Student: The target is a bacterial FIST domain-containing protein: MKQVTFKEKYPVFTLDILKTESRFSSVNEIISYFQEKIEDHPVAVFISTFNHFSHTKNLGELGEINSEIVDAQNIIFCFGKELPNALVLAVRPRSIGVAEFSDRFVISFMETPSPQTTVTIEAWIKSVVA

The starting nanobody, numbered sequentially along its chain, is: QVQLQESGGGLVQAGGSLRLSCAASGSINISFTLGWYRQAPGKEREFVAGIRRYGSAEYADSVKGRFTISRDNDTVYLQMNSLKPEDTAVYYCAAERKRYKYRKKEETYWGQGTQVTVSS

Modelled complex:
């Protein structure tokens, strides 16, 4: 799994998983798997999923989708063990994005302020590989 | 509302095997753990085994190595091997979830039960 700088300032962890390497065959299954991981975590809470593909497609002329992306969803969740100040609300809740291409899934998330939660999310994503 | 229908109980001799199944329907979703409890006459209902849709199985110590739980979507199975007379009980299918993670309140639905009798 690699970290990249998105738009010159946002640290993003990303992993490309060939469909032949994946335990799962769809974005829905990967999202459901992550929901189970979140629910089984002693602190994390599942909030919602967001079908980004359907949303952007339904915008019609106002929306634009990269033609290579055939499906995409976000899963929204939060660790939130501490609430030390108001500014943490700007970086919480968290999201994992799952995008499907013809031959692969691309799974990404923004680096968390806590290294421990970054490691946890990274472990969940790596476990999608068979 | 979740509905649970068990099947596969019966009479078997000690050392034998039996397979229970349970179909869940209604407002079941990924958040539920499906599993089995059992209740012998005059005793309290006790946990036997449970399984998450994508997670590992959990077993009571008294059945580890002899019982195997498995799940296909909303159907759960309990393979019971090397059965002993002390396994005799009514076996209940259960669907469980915690409604709120930080609240210690569990939401549990029960089947009607299926009798398992192990003769010595």
């Amino acid at each position: 799994m690699k970290q990249v700088t998105f738009k010159e300032k946002y640290p993003v962890f990303t992993l490309d998983i060939l469909k032949t390497e994946s335990r799962f065959s769809s974005v829905n299954e990967i999202i459901s798997y992550f929901q189970e991981k979140i629910e089984d975590h002693p602190v994390a809470v599942f909030i919602s999923t967001f079908n980004h593909f359907s949303h952007t497609k339904n915008l019609g002329e106002l929306g634009e989708i990269n033609s290579e992306i055939v499906d995409a969803q976000n899963i929204i969740f939060c660790f939130g063990k501490e609430l030390p100040n108001a500014l943490v609300l700007a970086v919480r809740p968290r999201s994992i994005g799952v995008a499907e291409f013809s031959d692969r899934f691309v799974i990404s998330f923004m680096e968390t302020p806590s290294p421990q939660t970054t490691v946890t999310i990274e472990a969940w994503i790596k476990s999608v590989v068979a | 509302q979740v509905q649970l229908q068990e099947s596969g109980g019966g009479l078997v001799q000690a050392g034998g095997s039996l397979r229970l199944s349970c179909a869940a329907s209604g407002s079941i979703n990924i958040s539920f753990t499906l599993g089995w409890y059992r209740q012998a006459p005059g005793k309290e209902r006790e946990f036997v085994a449970g399984i998450r849709r994508y997670g590992s199985a959990e077993y009571a110590d008294s059945v580890k190595g002899r019982f195997t739980i498995s799940r296909d979507n909303d159907t759960v199975y309990l393979q019971m091997n090397s059965l002993k007379p002390e396994d005799t009980a009514v076996y209940y299918c259960a669907a469980e979830r915690k409604r709120y993670k930080y609240r210690k309140k569990e939401e549990t639905y029960w089947g009607q039960g299926t009798q398992v009798t192990v003769s010595s």

Tutor: All the structures and outcomes here are predictions, with no affinity measurements behind them.

Student: The first mutant pairs Arg53Leu with Gly55Ser in the binder's CDR2. Arg53 has a backbone hydrogen bond with target Glu36, which Gly55 only grazes. What happens?

Tutor: The pair is expected to reduce affinity, so the starting sequence remains the working design. No reliable binding pose emerges. Losing a positive charge near an acidic helix may hurt, but the two effects cannot be separated.

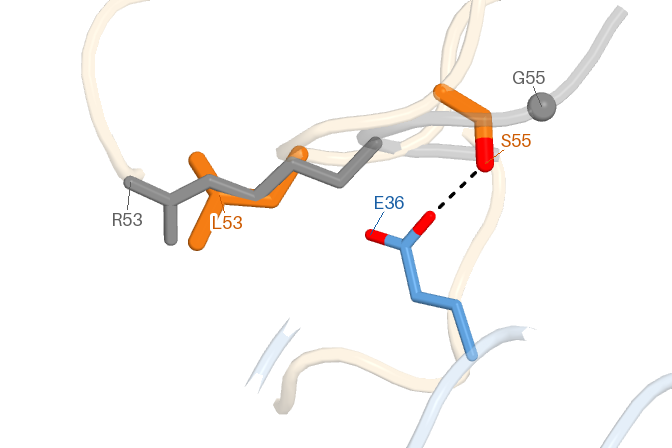
Arg53Leu and Gly55Ser beside target Glu36, with old side chains gray, new ones orange and target residues blue. Throughout, dashed lines are the polar contacts of just the one model drawn; a bond that most other predictions lack is treated as absent in the text.

Student: What about Ser31Pro in CDR1, where the serine hydrogen-bonds to target Glu39?

Tutor: It is inferior by the score, with no dependable pose. Proline cannot donate a hydrogen bond and restricts the backbone, and either could unsettle this contact.

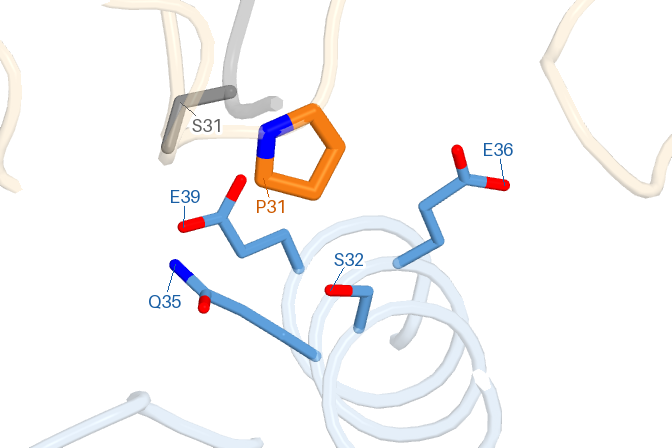
Ser31Pro near target Ser32, Gln35, Glu36 and Glu39.

Student: Next come Phe32Tyr, Gly55Ser, Ser56Asp and Glu106His. Gly55 brushes target Glu36, and the others have no lasting contact.

Tutor: This mutant is expected to enhance affinity and becomes the working design. Ser55 hydrogen-bonds to Glu36, including through the backbone, and Asp56 forms a salt bridge with target Arg23. Binder Tyr54 and Arg99 also gain packing against target Glu29 and Glu39, respectively, while Tyr32 and His106 make no steady contact. The new CDR2 bonds plausibly help, though no mutation is isolated. Gly55Ser is evidently tolerable here, which casts suspicion on Arg53Leu earlier.

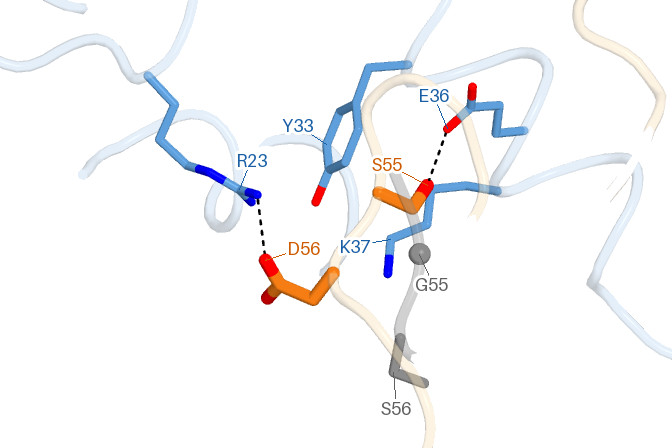
Gly55Ser and Ser56Asp near target Arg23, Tyr33, Glu36 and Lys37.

Student: Now take Ile30Leu, Ser31Arg, Tyr54Gly and Tyr100Arg. Ile30 rests on target Ser32, Ser31 bonds to Glu39, and Tyr100 has no steady partner. Tyr54 lies against target Phe24, Glu29, Ser32, Tyr33 and Glu36, with a backbone hydrogen bond to the last.

Tutor: By the score it is far inferior, and it cannot be placed confidently. My main suspect is Tyr54Gly, which removes a broad aromatic surface, although the other mutations may contribute.

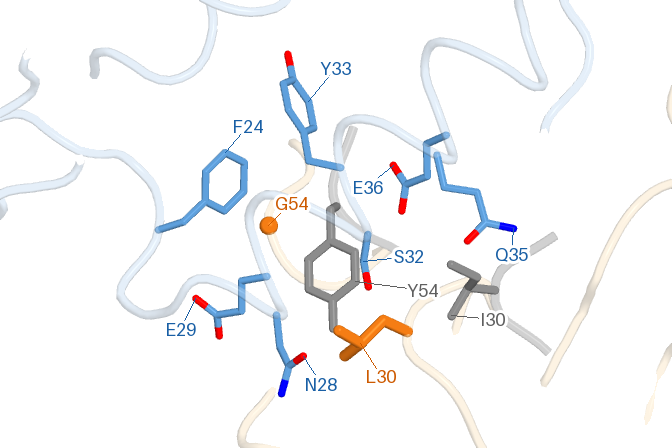
Tyr54Gly and Ile30Leu near target Phe24, Glu29, Ser32, Tyr33 and Glu36.

Student: And Ser55Arg with Tyr100Ile? Ser55 hydrogen-bonds to target Glu36, while Tyr100 has no regular contact.

Tutor: They are expected to reduce affinity sharply, leaving no trustworthy pose. Arginine might seem a good partner for glutamate, but it may be too long for this spot, with target Arg23 and Lys37 nearby. Tyr100Ile could also matter.

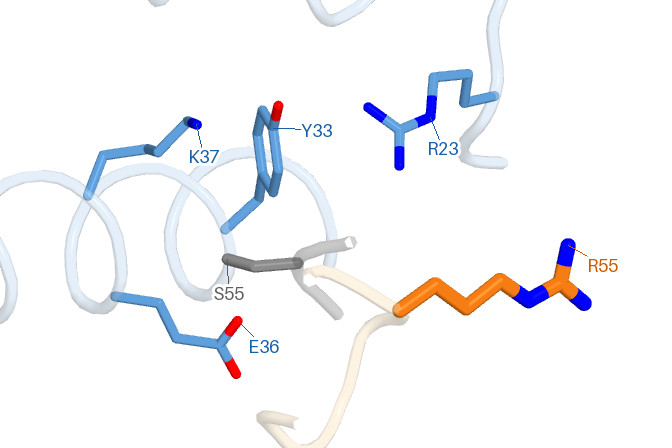
Ser55Arg laid onto the earlier design's pose, near target Arg23, Tyr33, Glu36 and Lys37.

Student: Glu96Ile and Arg97Asp alter CDR3 residues that have no steady hold on the target. How do they fare?

Tutor: The mutant is superior by the score, and both mutations carry forward. Neither new residue engages the target, and binder Arg99 loses its packing on target Glu39. The contacts don't explain the gain, though an effect on loop shape is possible.

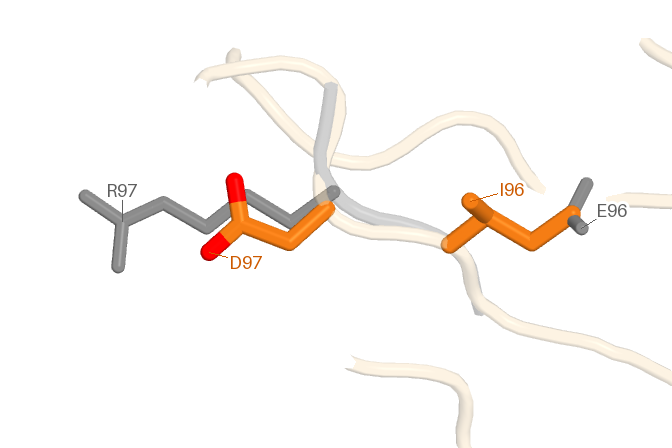
Glu96Ile and Arg97Asp, with no target residue close enough to draw.

Student: What does Ser55Asp do alone, replacing the serine that bonds to target Glu36?

Tutor: It is expected to reduce affinity greatly, and no convincing pose remains. Aspartate trades a hydrogen-bond donor for a negative charge beside Glu36. Since the arginine mutant also fared poorly, this position probably prefers something small and neutral.

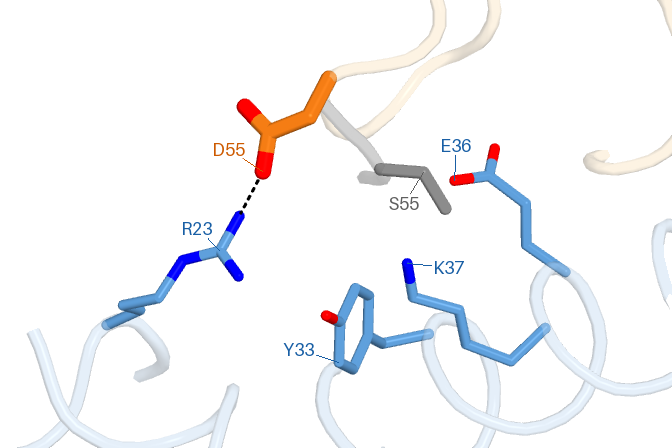
Ser55Asp near target Arg23, Tyr33, Glu36 and Lys37.

Student: Then there is Lys98Ser, in CDR3. The lysine lies against target Asp40.

Tutor: This one is far inferior by the score. Ser98 only skims target Glu39 and Asp40, and binder Arg52 stops packing against Asp40. Lysine's reach and positive charge probably suit this acidic patch, and it may help position Arg52.

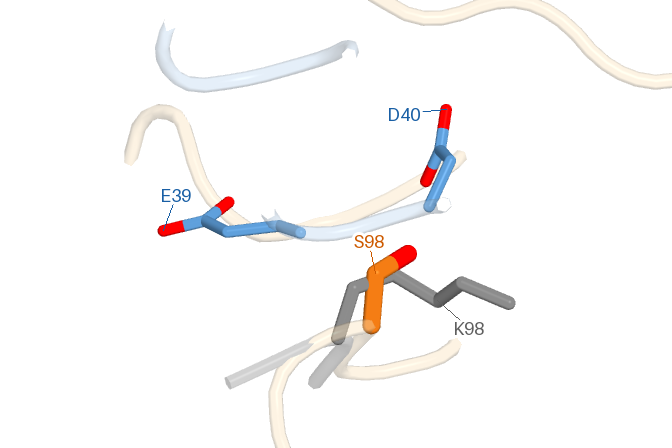
Lys98Ser near target Glu39 and Asp40.

Student: Consider Arg53Lys, Tyr54Glu, Lys98Gln and Arg99Asn. Arg53 has its backbone bond to target Glu36. Tyr54 covers Phe24 and the helix, with backbone bonds to Arg23 and Glu36. Lys98 meets Asp40, and Arg99 grazes Glu39.

Tutor: Together they are expected to reduce affinity severely, with no credible pose. Replacing the aromatic ring with an acid and removing two positive charges likely suits this acidic surface poorly, though no single mutation can be blamed.

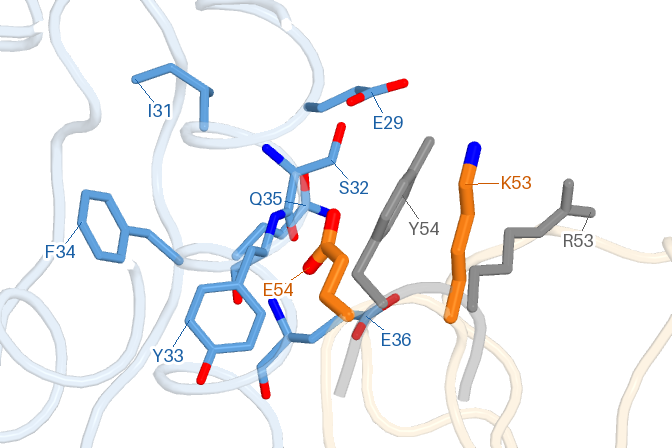
Tyr54Glu and Arg53Lys laid onto the earlier design's pose, near target Glu29, Ser32, Tyr33 and Glu36.

Student: How about Ser31Tyr, Ser55His, Lys98Tyr and Lys101Val? The first three original residues contact target Glu39, Glu36 and Asp40, respectively. Lys101 hydrogen-bonds to the backbone of target Ile38, Glu39, His41 and Ala44, and packs against Glu39 and Pro42.

Tutor: The result is far inferior by the score, and its placement is uncertain. Lysine's amino group suits the backbone carbonyls exposed where a helix ends, and valine cannot imitate that. Rings replacing the serines may also crowd the interface.

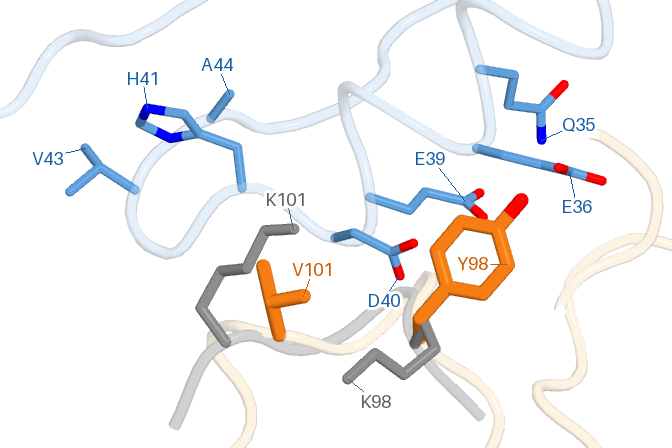
Lys101Val and Lys98Tyr laid onto the earlier design's pose, near target Glu39, Asp40, His41 and Ala44.

Student: Arg52Ile comes with Tyr54Ser. Arg52 forms salt bridges with target Glu39 and Asp40, packs on Glu36 and Asp40, and bonds to the Glu36 backbone. Tyr54 has the same broad footprint as before.

Tutor: Expect this pair to reduce affinity heavily. No reliable pose is found, plausibly because isoleucine cannot form salt bridges and serine cannot cover the surface that tyrosine did.

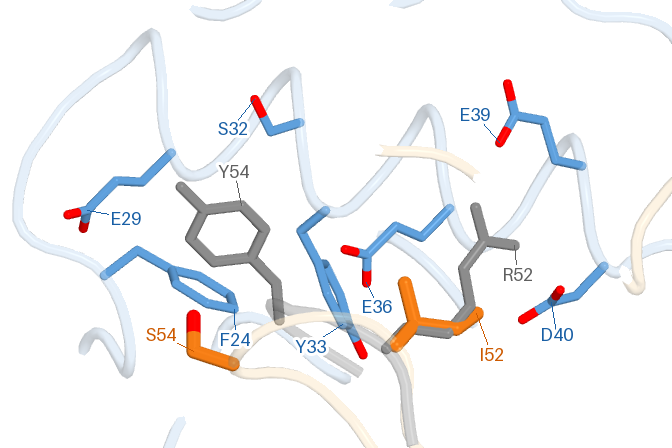
Tyr54Ser and Arg52Ile laid onto the earlier design's pose, near target Phe24, Tyr33, Glu36, Glu39 and Asp40.

Student: What of Thr33Arg? This CDR1 threonine has no consistent target contact.

Tutor: It is expected to enhance affinity and joins the working design. Arg33 finds no steady partner either. Binder Arg52 loses its bond to the target Glu36 backbone and its packing on Asp40, and binder Lys101 leaves Pro42. These contacts don't account for the gain, but extra positive charge might attract the acidic surface from a distance.

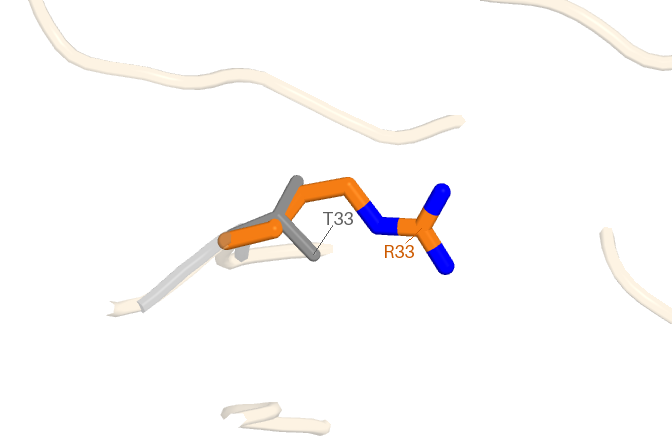
Thr33Arg, with no target residue near enough to draw.

Student: And Glu58Thr in CDR2 with Tyr102Gly in CDR3? Neither original residue steadily touches the target.

Tutor: The mutant is about level by the score, so the working design stays. The replacements make no lasting contacts either, suggesting that these side chains contribute little here.

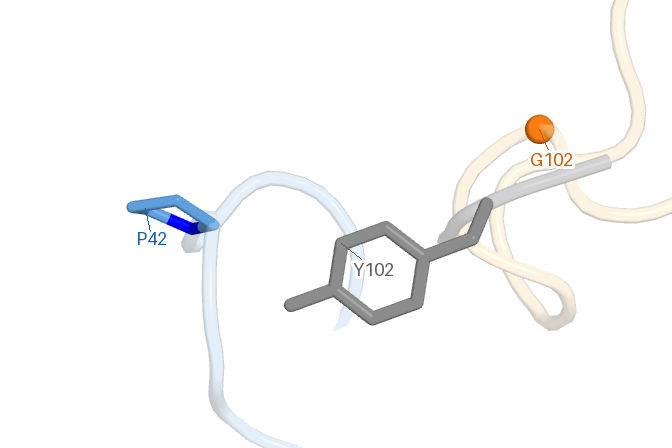
Tyr102Gly near target Pro42.

Student: Take Ser31Lys, Arg52Ile, Ser55Asp and Lys101Ser. Ser31 bonds to target Glu39, Arg52 bridges to Glu39 and Asp40, Ser55 bonds to Glu36, and Lys101 holds the backbone at the helix end.

Tutor: It is far inferior by the score, without a dependable pose. Ser55Asp was damaging alone, and losing both Arg52 and Lys101 probably adds to the harm. That leaves the effect of Ser31Lys unclear.

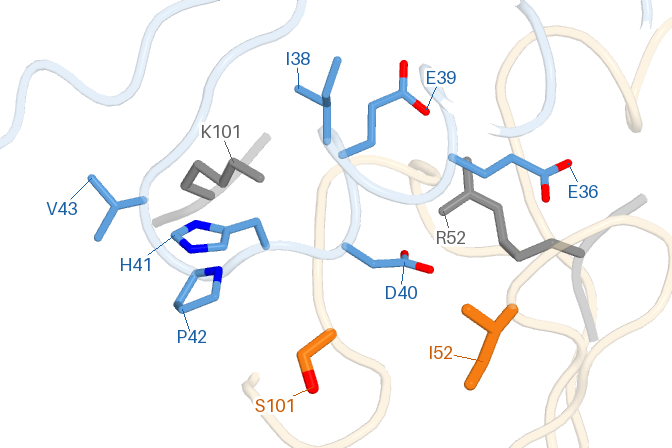
Lys101Ser and Arg52Ile laid onto the earlier design's pose, near target Glu36, Ile38, Glu39, Asp40 and His41.

Student: What about Ser31His, Lys98Gln, Arg99His and Lys101Leu? Ser31 bonds to target Glu39, which Arg99 brushes. Lys98 rests on Asp40, and Lys101 has its backbone partners.

Tutor: The combination is expected to reduce affinity steeply, and again no pose is convincing. CDR3 likely loses needed positive charge, and leucine's side chain cannot make hydrogen bonds, but the individual effects remain unresolved.

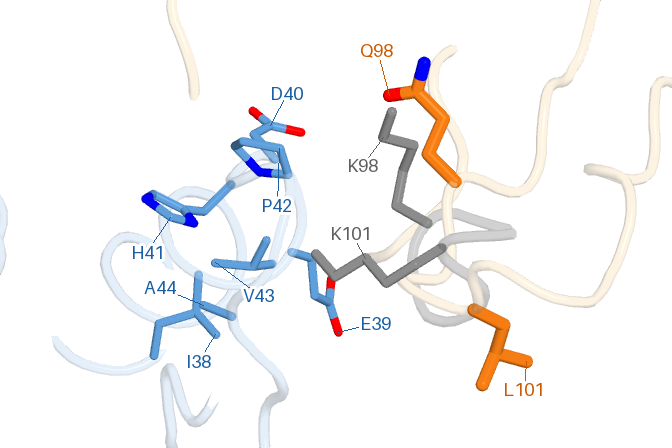
Lys101Leu and Lys98Gln near target Ile38, Glu39, Asp40, His41 and Ala44.

Student: Which design is best overall?

Tutor: The one carrying Phe32Tyr, Thr33Arg, Gly55Ser, Ser56Asp, Glu96Ile, Arg97Asp and Glu106His. It is far superior to the start by the score, although its predicted interface is only moderately confident.

Its sequence is: QVQLQESGGGLVQAGGSLRLSCAASGSINISYRLGWYRQAPGKEREFVAGIRRYSDAEYADSVKGRFTISRDNDTVYLQMNSLKPEDTAVYYCAAIDKRYKYRKKHETYWGQGTQVTVSS

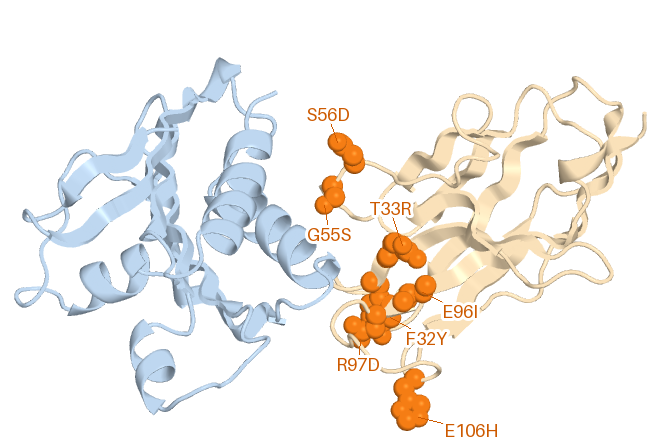
The final complex, with the target pale blue, the binder pale orange and side chains that differ from the start as orange spheres.

Student: So what does this target want from a binder?

Tutor: The predictions favor positive side chains facing the acidic end of its helix: Arg52 for target Glu39 and Asp40, Lys98 against Asp40, and Lys101 reaching the backbone of Ile38, Glu39, His41 and Ala44. They favor aromatic Tyr54 across target Phe24 and the helix, with Ile30 and Arg53 retained alongside. Small hydrogen-bond donors suit binder positions 31 and 55, opposite target Glu39 and Glu36, while Asp56 complements target Arg23.

Single mutations argue against proline at 31, aspartate at 55 and serine at 98. Combined mutations suggest, less firmly, avoiding bulk at 31 and 55, loss of the ring at 54, and neutral residues at 52 or 101. Positions without direct contacts, such as 33, 96 and 97, can still offer predicted gains.